# A helical minibinder against a DUF2188 domain-containing protein

The target, a DUF2188 domain-containing protein: MAAKQTVYHVTPSGERAADAGVKWQVEGREGRRLLHEPHRTQKDAIDSARDRAKEHTPAQVVVHARDGHIRTAYAYGDASAGSPDNRGRKAGGGGLF

The starting binder: QHLTYAEFLRKYAGRSYRDSYRGYRRELQRAIARGDSEEQIEQILDAMDAMTRQYLEAARRAA

Modelled complex:
Amino acid sequence: MAAKQTVYHVTPSGERAADAGVKWQVEGREGRRLLHEPHRTQKDAIDSARDRAKEHTPAQVVVHARDGHIRTAYAYGDASAGSPDNRGRKAGGGGLF
Amino acid sequence: QHLTYAEFLRKYAGRSYRDSYRGYRRELQRAIARGDSEEQIEQILDAMDAMTRQYLEAARRAA
Repeated sequence: MAAKQTVYHVTPSGERAADAGVKWQVEGREGRRLLHEPHRTQKDAIDSARDRAKEHTPAQVVVHARDGHIRTAYAYGDASAGSPDNRGRKAGGGGLF
Repeated sequence: QHLTYAEFLRKYAGRSYRDSYRGYRRELQRAIARGDSEEQIEQILDAMDAMTRQYLEAARRAA
């Protein structure tokens, strides 16, 4: 029986929150509880999501770009996620030439 | 109009994932508002996770 992994998403906020300076958020679940955690910056949201993921292994953090692609992902414990870096540095993986 | 290969993937593949993710988020919010069971809500969350995993796998192969 495959174990379910906790997945945290770092996503842009809705227009109203963004206008108020709260431009990012952590969405996800912890057990049966839904999580919505607003943050002013992407860095703050990423930092918080990574801290939560470390406490709830196996877990993944998926960082969304503003244009909707997955910018990067982190894996903690036995979770199978991509490297936390550099998806955008190869011609096939990102917004480079 | 010219796009690099990387720009093409980001523009089209990323947009498809965002639209799908947003669709599941709307479904989730509607299910919560209806008072759907925890099992029904969990099914939506499981589908979101599965779609995300498939996208990450595809992006990894394209890199």

The binder lays two helices across target strands bearing His9, Glu27, Arg29 and His64, and across a loop containing Asp67 and Ile70. All structures and effects on binding here are computed, not measured. Each step modifies the working design, the best so far.

## Across the strands and their charged rim

Step 1 changes glutamate 42 to alanine and aspartate 49 to tyrosine; the acids pair with target Lys4 and Arg29, respectively. The variant is predicted to engage the target far less strongly than the starting design. No reliable pose emerges, perhaps because both salt bridges go at once.

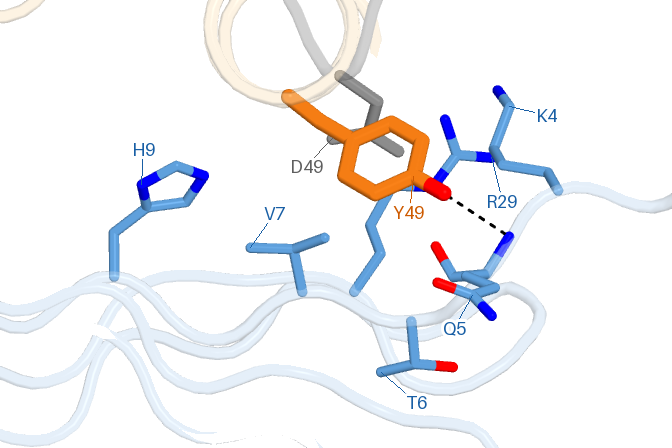
Aspartate 49 to tyrosine near target His9 and Arg29, with the old side chain gray, the new one orange and target residues blue. The close-ups each come from a single predicted structure, whose polar contacts are dashed; some don't hold up in repeat predictions, and the text doesn't count them.

Step 2 takes tyrosine 5, which has no steady partner, to serine, and threonine 52, against target His9, to leucine. I'd call this pair a heavy loser for predicted binding. The binder's placement becomes uncertain; leucine may be too bulky against the strands.

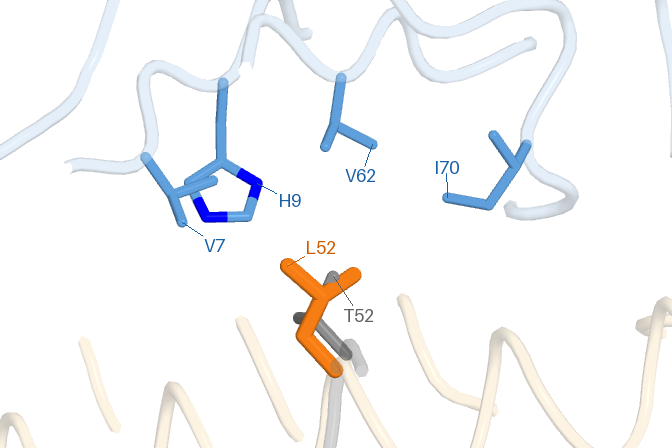
Threonine 52 to leucine near target Val7, His9 and Val62.

In step 3, arginine 25 goes to threonine and glutamate 42 to aspartate; the originals form salt bridges with target Glu27 and Lys4. Modelled association is disfavored relative to the working design. The pose is unresolved, but shorter side chains plausibly miss those partners.

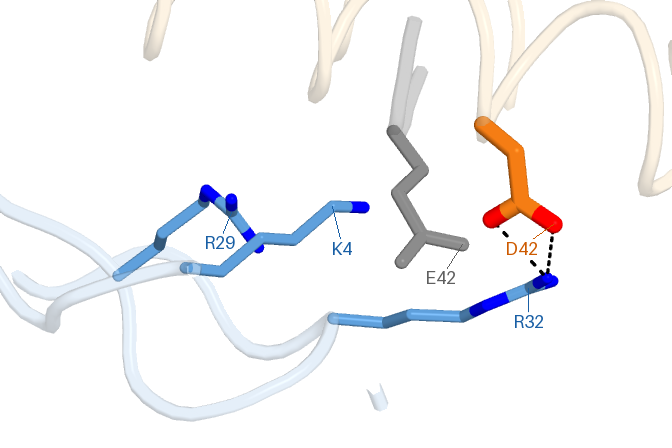
Glutamate 42 to aspartate near target Lys4, Arg29 and Arg32.

Step 4 changes arginine 10, paired with target Asp67, to glutamine, and alanine 62, without a steady contact, to threonine. Here's what that does: it leaves predicted affinity about unchanged. The pose shifts and neither new residue holds the target, so that salt bridge seems dispensable. The starting design stays.

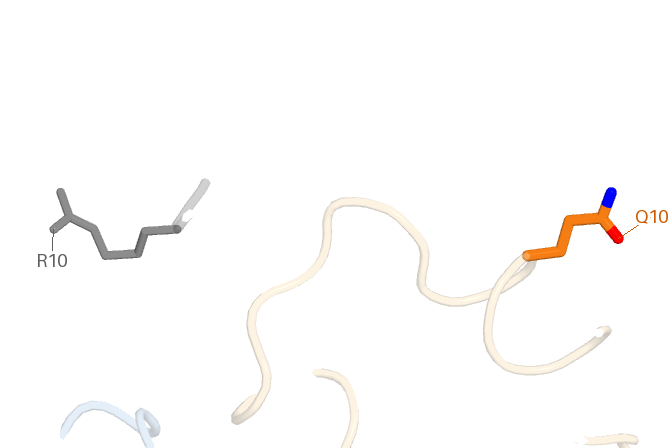
Arginine 10 to glutamine, with the old binder laid onto the new pose.

Step 5 changes tyrosine 21 to serine and glutamate 42 to glutamine. The ring rests on target His9, Thr11 and His64 and hydrogen-bonds to Glu27; the acid pairs with target Lys4. Think of this as a downgrade to predicted binding. No dependable pose remains, possibly because serine cannot cover the ring's footprint.

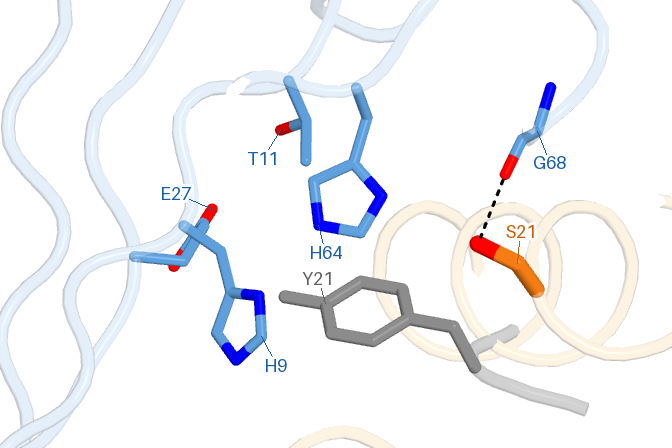
Tyrosine 21 to serine near target His9, Glu27 and His64.

Step 6 takes aspartate 49, paired with target Arg29, to asparagine, and leucine 56, on target Ile70, to isoleucine. This variant is predicted to engage more strongly and becomes the working design. In a shifted pose, Asn49 meets target Val7 and hydrogen-bonds to His9, while Ile56 stays on target Ile70. A neutral amide may suit this partly nonpolar spot, though either replacement could be responsible.

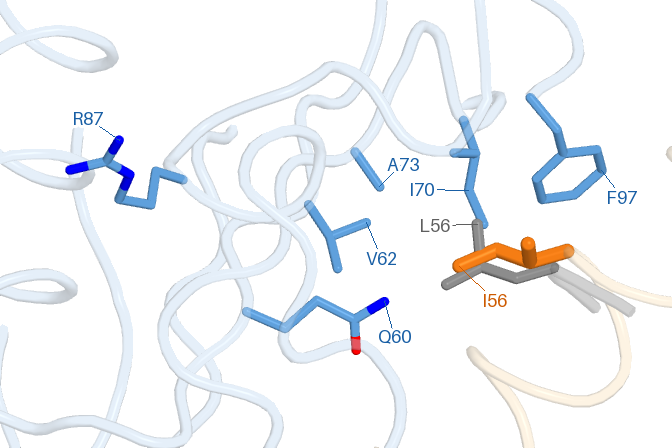
Leucine 56 to isoleucine near target Val62, Ile70 and Ala73.

## Opposite target Glu27

Step 7 changes arginine 25, which lies against target Glu27 and pairs with it, to lysine, and alanine 59, with no steady partner, to lysine. Computed association is strongly disfavored. The binder finds no convincing placement, hinting that charge alone is not enough at position 25.

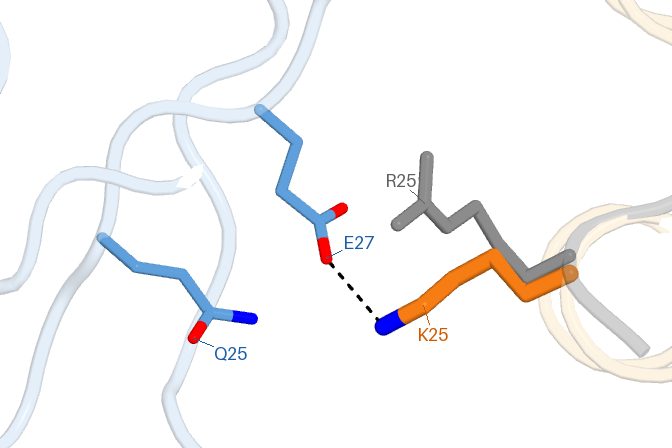
Arginine 25 to lysine near target Gln25 and Glu27.

Step 8 takes the same arginine 25 to isoleucine, and isoleucine 41, which grazes target Arg29, to valine. Together they lower predicted affinity sharply. The pose is uncertain, and the likely cost is the salt bridge, which isoleucine cannot form.

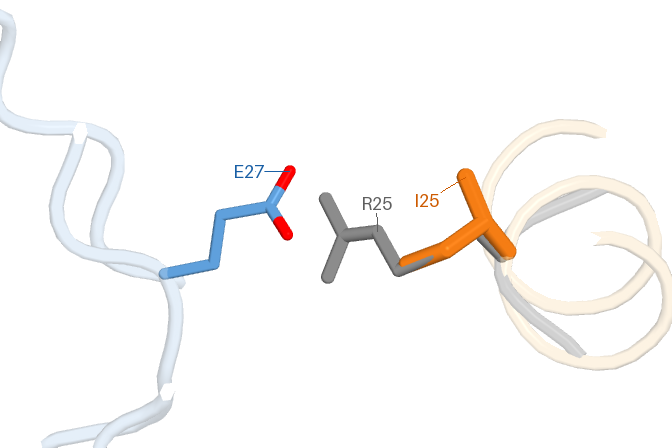
Arginine 25 to isoleucine near target Glu27, with the variant laid onto the earlier pose.

Step 9 combines arginine 25 to lysine, again opposite target Glu27, with arginine 60 to proline, at a position lacking steady contacts. Consider this a major downgrade to expected binding. No trustworthy pose results; proline may disrupt the second helix, so lysine cannot be singled out.

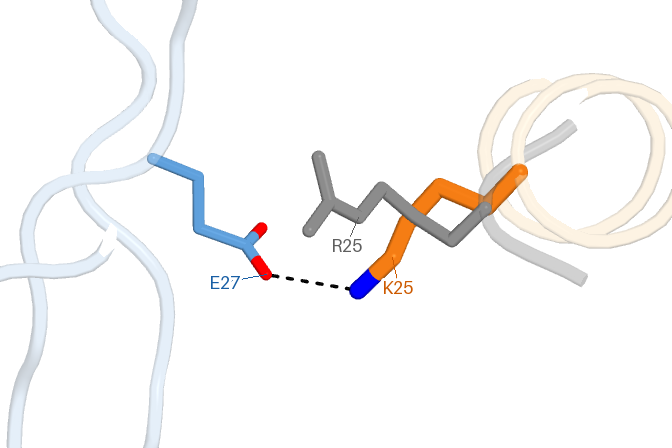
Arginine 25 to lysine beside target Glu27.

## Along the binder's second helix

Step 10 changes phenylalanine 8, with no steady partner, to arginine, and arginine 53, which brushes target Gln60, to leucine. I'd call this a big winner for predicted binding, and both replacements carry forward. Leu53 settles against target Gln60, while Arg8 stays unengaged. Binder Ala13 gains a backbone hydrogen bond with target Ile70, and binder Arg10 pairs with target Asp67. Leucine probably fits the strand surface better, though Arg8 could help indirectly.

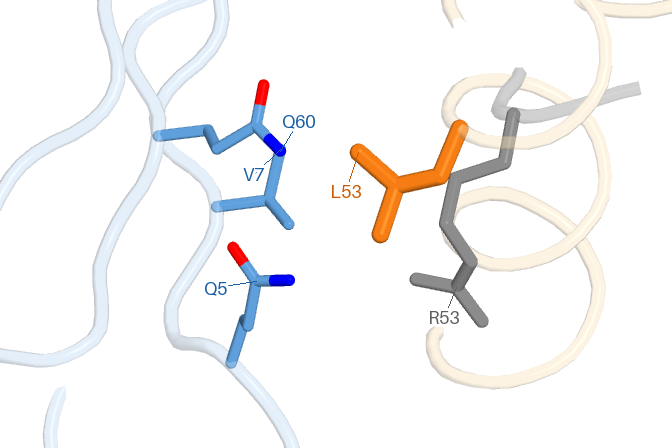
Arginine 53 to leucine near target Gln5, Val7 and Gln60.

Step 11 takes leucine 53, on target Gln60, to alanine, and isoleucine 56, on target Val62, Ile70 and Ala73, to tyrosine. The variant is predicted to engage far less strongly. There is no reliable pose to inspect, but alanine may leave a gap while tyrosine crowds the nonpolar patch.

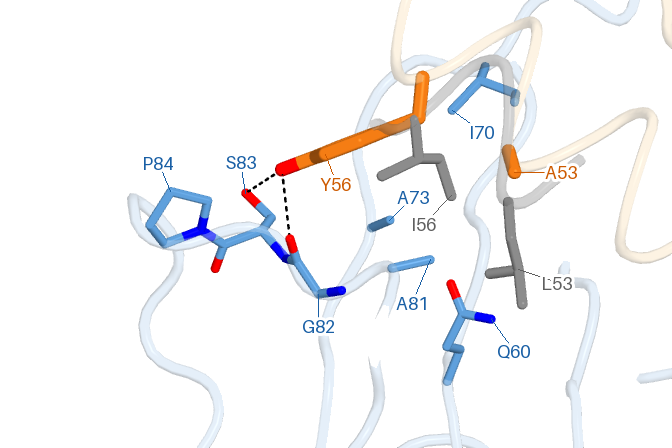
Leucine 53 to alanine and isoleucine 56 to tyrosine near target Gln60, Ile70 and Ala73.

Step 12 changes leucine 3, an unengaged loop residue, to methionine, and leucine 45, against target Arg29 and Leu34, to phenylalanine. I'd call this a loser for modelled binding. Phe45 keeps both partners and adds target Gly28, but binder Arg10 loses target Asp67 and His69. The larger ring may disturb how the binder sits.

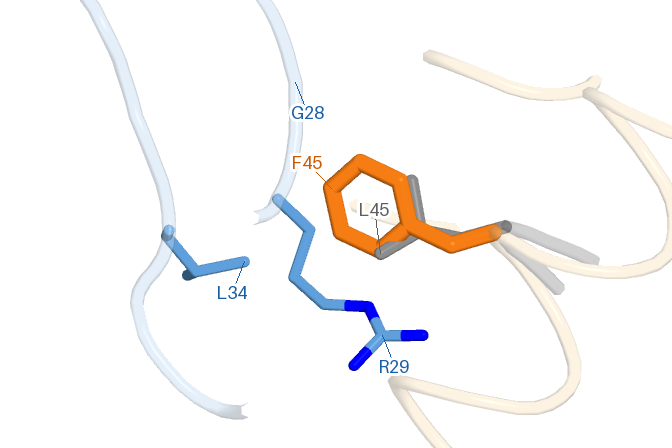
Leucine 45 to phenylalanine near target Gly28, Arg29 and Leu34.

In step 13, asparagine 49, on target Val7 and His9, goes to serine, and arginine 60, now against target Asp85, to tryptophan. Predicted association is strongly disfavored. Ser49 still touches target Val7 but loses the His9 hydrogen bond, and Trp60 lies on target Ala91 instead. Either lost contact could matter.

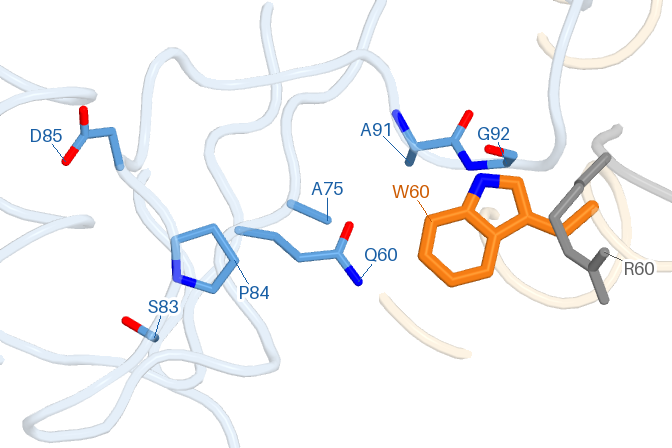
Arginine 60 to tryptophan near target Gln60, Asp85 and Ala91.

Step 14 changes glutamine 40, without a steady partner, to arginine, and methionine 48, which skims target His9, to isoleucine. This lowers predicted affinity greatly. Local contacts hardly change, but the pose shifts and binder Tyr21 leaves target His9 and Thr11. Branching at position 48 may alter helix packing, though the contacts give no clear explanation.

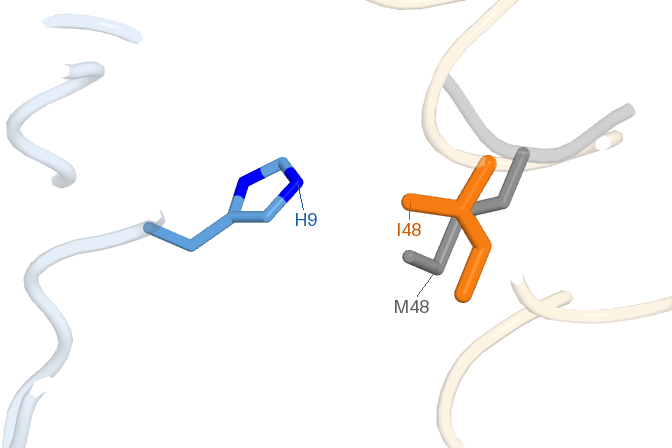
Methionine 48 to isoleucine beside target His9.

## Along the binder's first helix

Step 15 takes tyrosine 21, on target His9, Thr11, Glu27 and His64, to arginine, and asparagine 49, on target Val7 and His9, back to aspartate. Think of this as a large downgrade to predicted binding. In a shifted pose, Arg21 pairs with target Glu27 and Asp49 with target Arg29. These salt bridges apparently cannot make up for the ring and the amide's hydrogen bond.

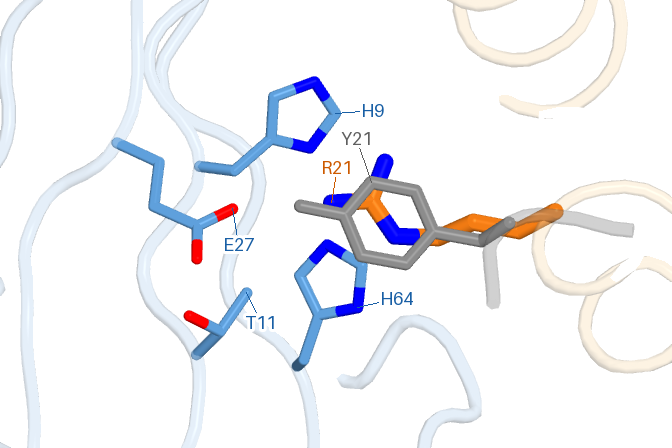
Tyrosine 21 to arginine near target His9, Glu27 and His64.

Step 16 changes the binder's glutamate 27 to methionine and glutamine 29 to aspartate; neither original holds the target. The variant is predicted to engage about as strongly as the working design, which stays. The new residues are also unengaged, which probably explains the tolerance.

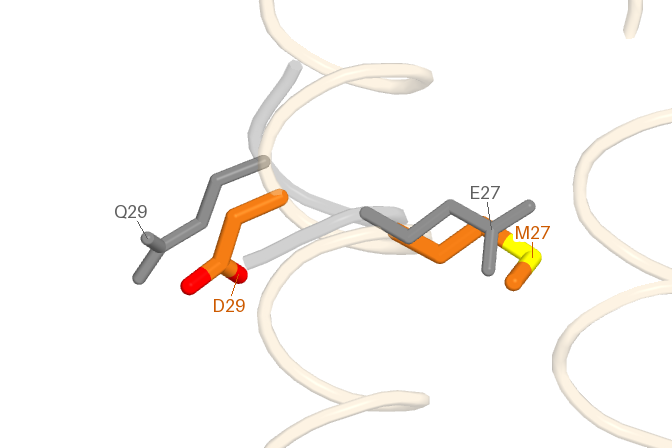
Binder glutamate 27 to methionine and glutamine 29 to aspartate.

Step 17 takes tyrosine 21, still spanning target His9 and His64, to isoleucine, and the unengaged glutamine 40 to arginine. I'd call this a heavy loser for computed binding. Neither new residue finds a steady partner, and binder Ala13 loses target Ile70. Hydrophobicity alone seems a poor substitute for the ring.

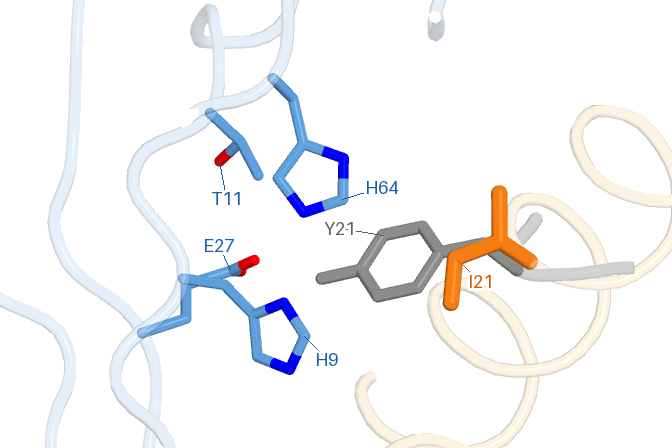
Tyrosine 21 to isoleucine near target His9, Thr11 and His64.

Step 18 changes tyrosine 5, which grazes target Thr72, Ala73 and Pro84, to arginine, and arginine 18, against target Asp67 and Gly68, to asparagine. Modelled association is strongly disfavored. The pose moves, Arg5 has no steady contact, and Asn18 only brushes the loop, perhaps for lack of reach.

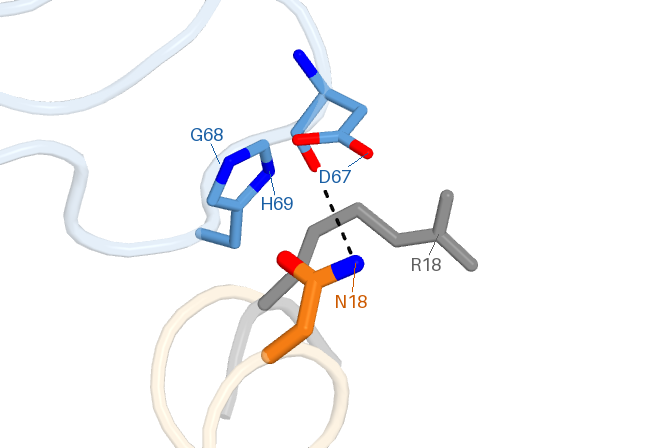
Arginine 18 to asparagine near target Asp67, Gly68 and His69.

Step 19 takes glycine 14, just touching target His69, to arginine, and the unengaged glutamine 40 to arginine. The pair raises predicted affinity and is kept. In a shifted pose, Arg14 lies against target Phe97 and hydrogen-bonds to the backbone of Gly95 and Phe97, while binder Arg18 takes over from Arg10 in pairing with target Asp67. Arg40 has no steady partner, so gripping the target's tail is the likelier cause, though no variant isolates it.

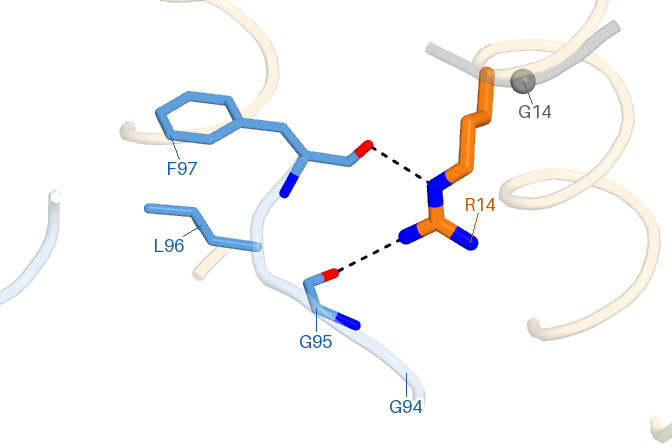
Glycine 14 to arginine near target Gly95, Leu96 and Phe97, with the old binder laid onto the new pose.

## The whole interface

The design from step 19 is the best overall, predicted to bind far better than the start, with a confidently modelled interface. It carries Arg8, Arg14, Arg40, Asn49, Leu53 and Ile56.

Its sequence: QHLTYAERLRKYARRSYRDSYRGYRRELQRAIARGDSEERIEQILDAMNAMTLQYIEAARRAA

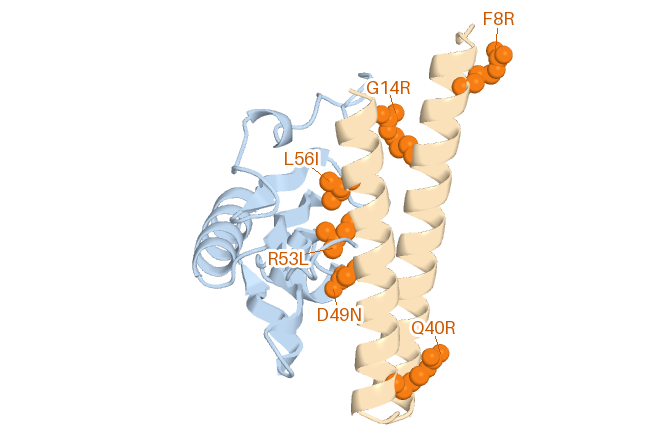
The final complex, with the target pale blue, the binder pale orange and side chains that differ from the start as orange spheres.

Because replacements come in pairs, preferences at single positions are inferences. On the first helix, the predictions favor Tyr17 and Tyr21 against target His64, and long arginines at 14, 18 and 25 reaching the target's tail, Asp67 and Glu27, respectively. On the second, they favor acids at 42 and 46 and leucine at 45 beside target Arg29, and Met48, Asn49 and a compact Thr52 around target His9. Medium-sized aliphatic residues suit position 53, over target Val7 and Gln60, and position 56, over target Val62 and Ile70.

Binder positions 10, 27, 29 and 62 appear to tolerate change. The predictions argue against losing the ring at 21, replacing Arg25 even with lysine, shortening residues 18, 49 or 53, adding bulk at 45, 49, 52 or 56, and putting proline into the second helix.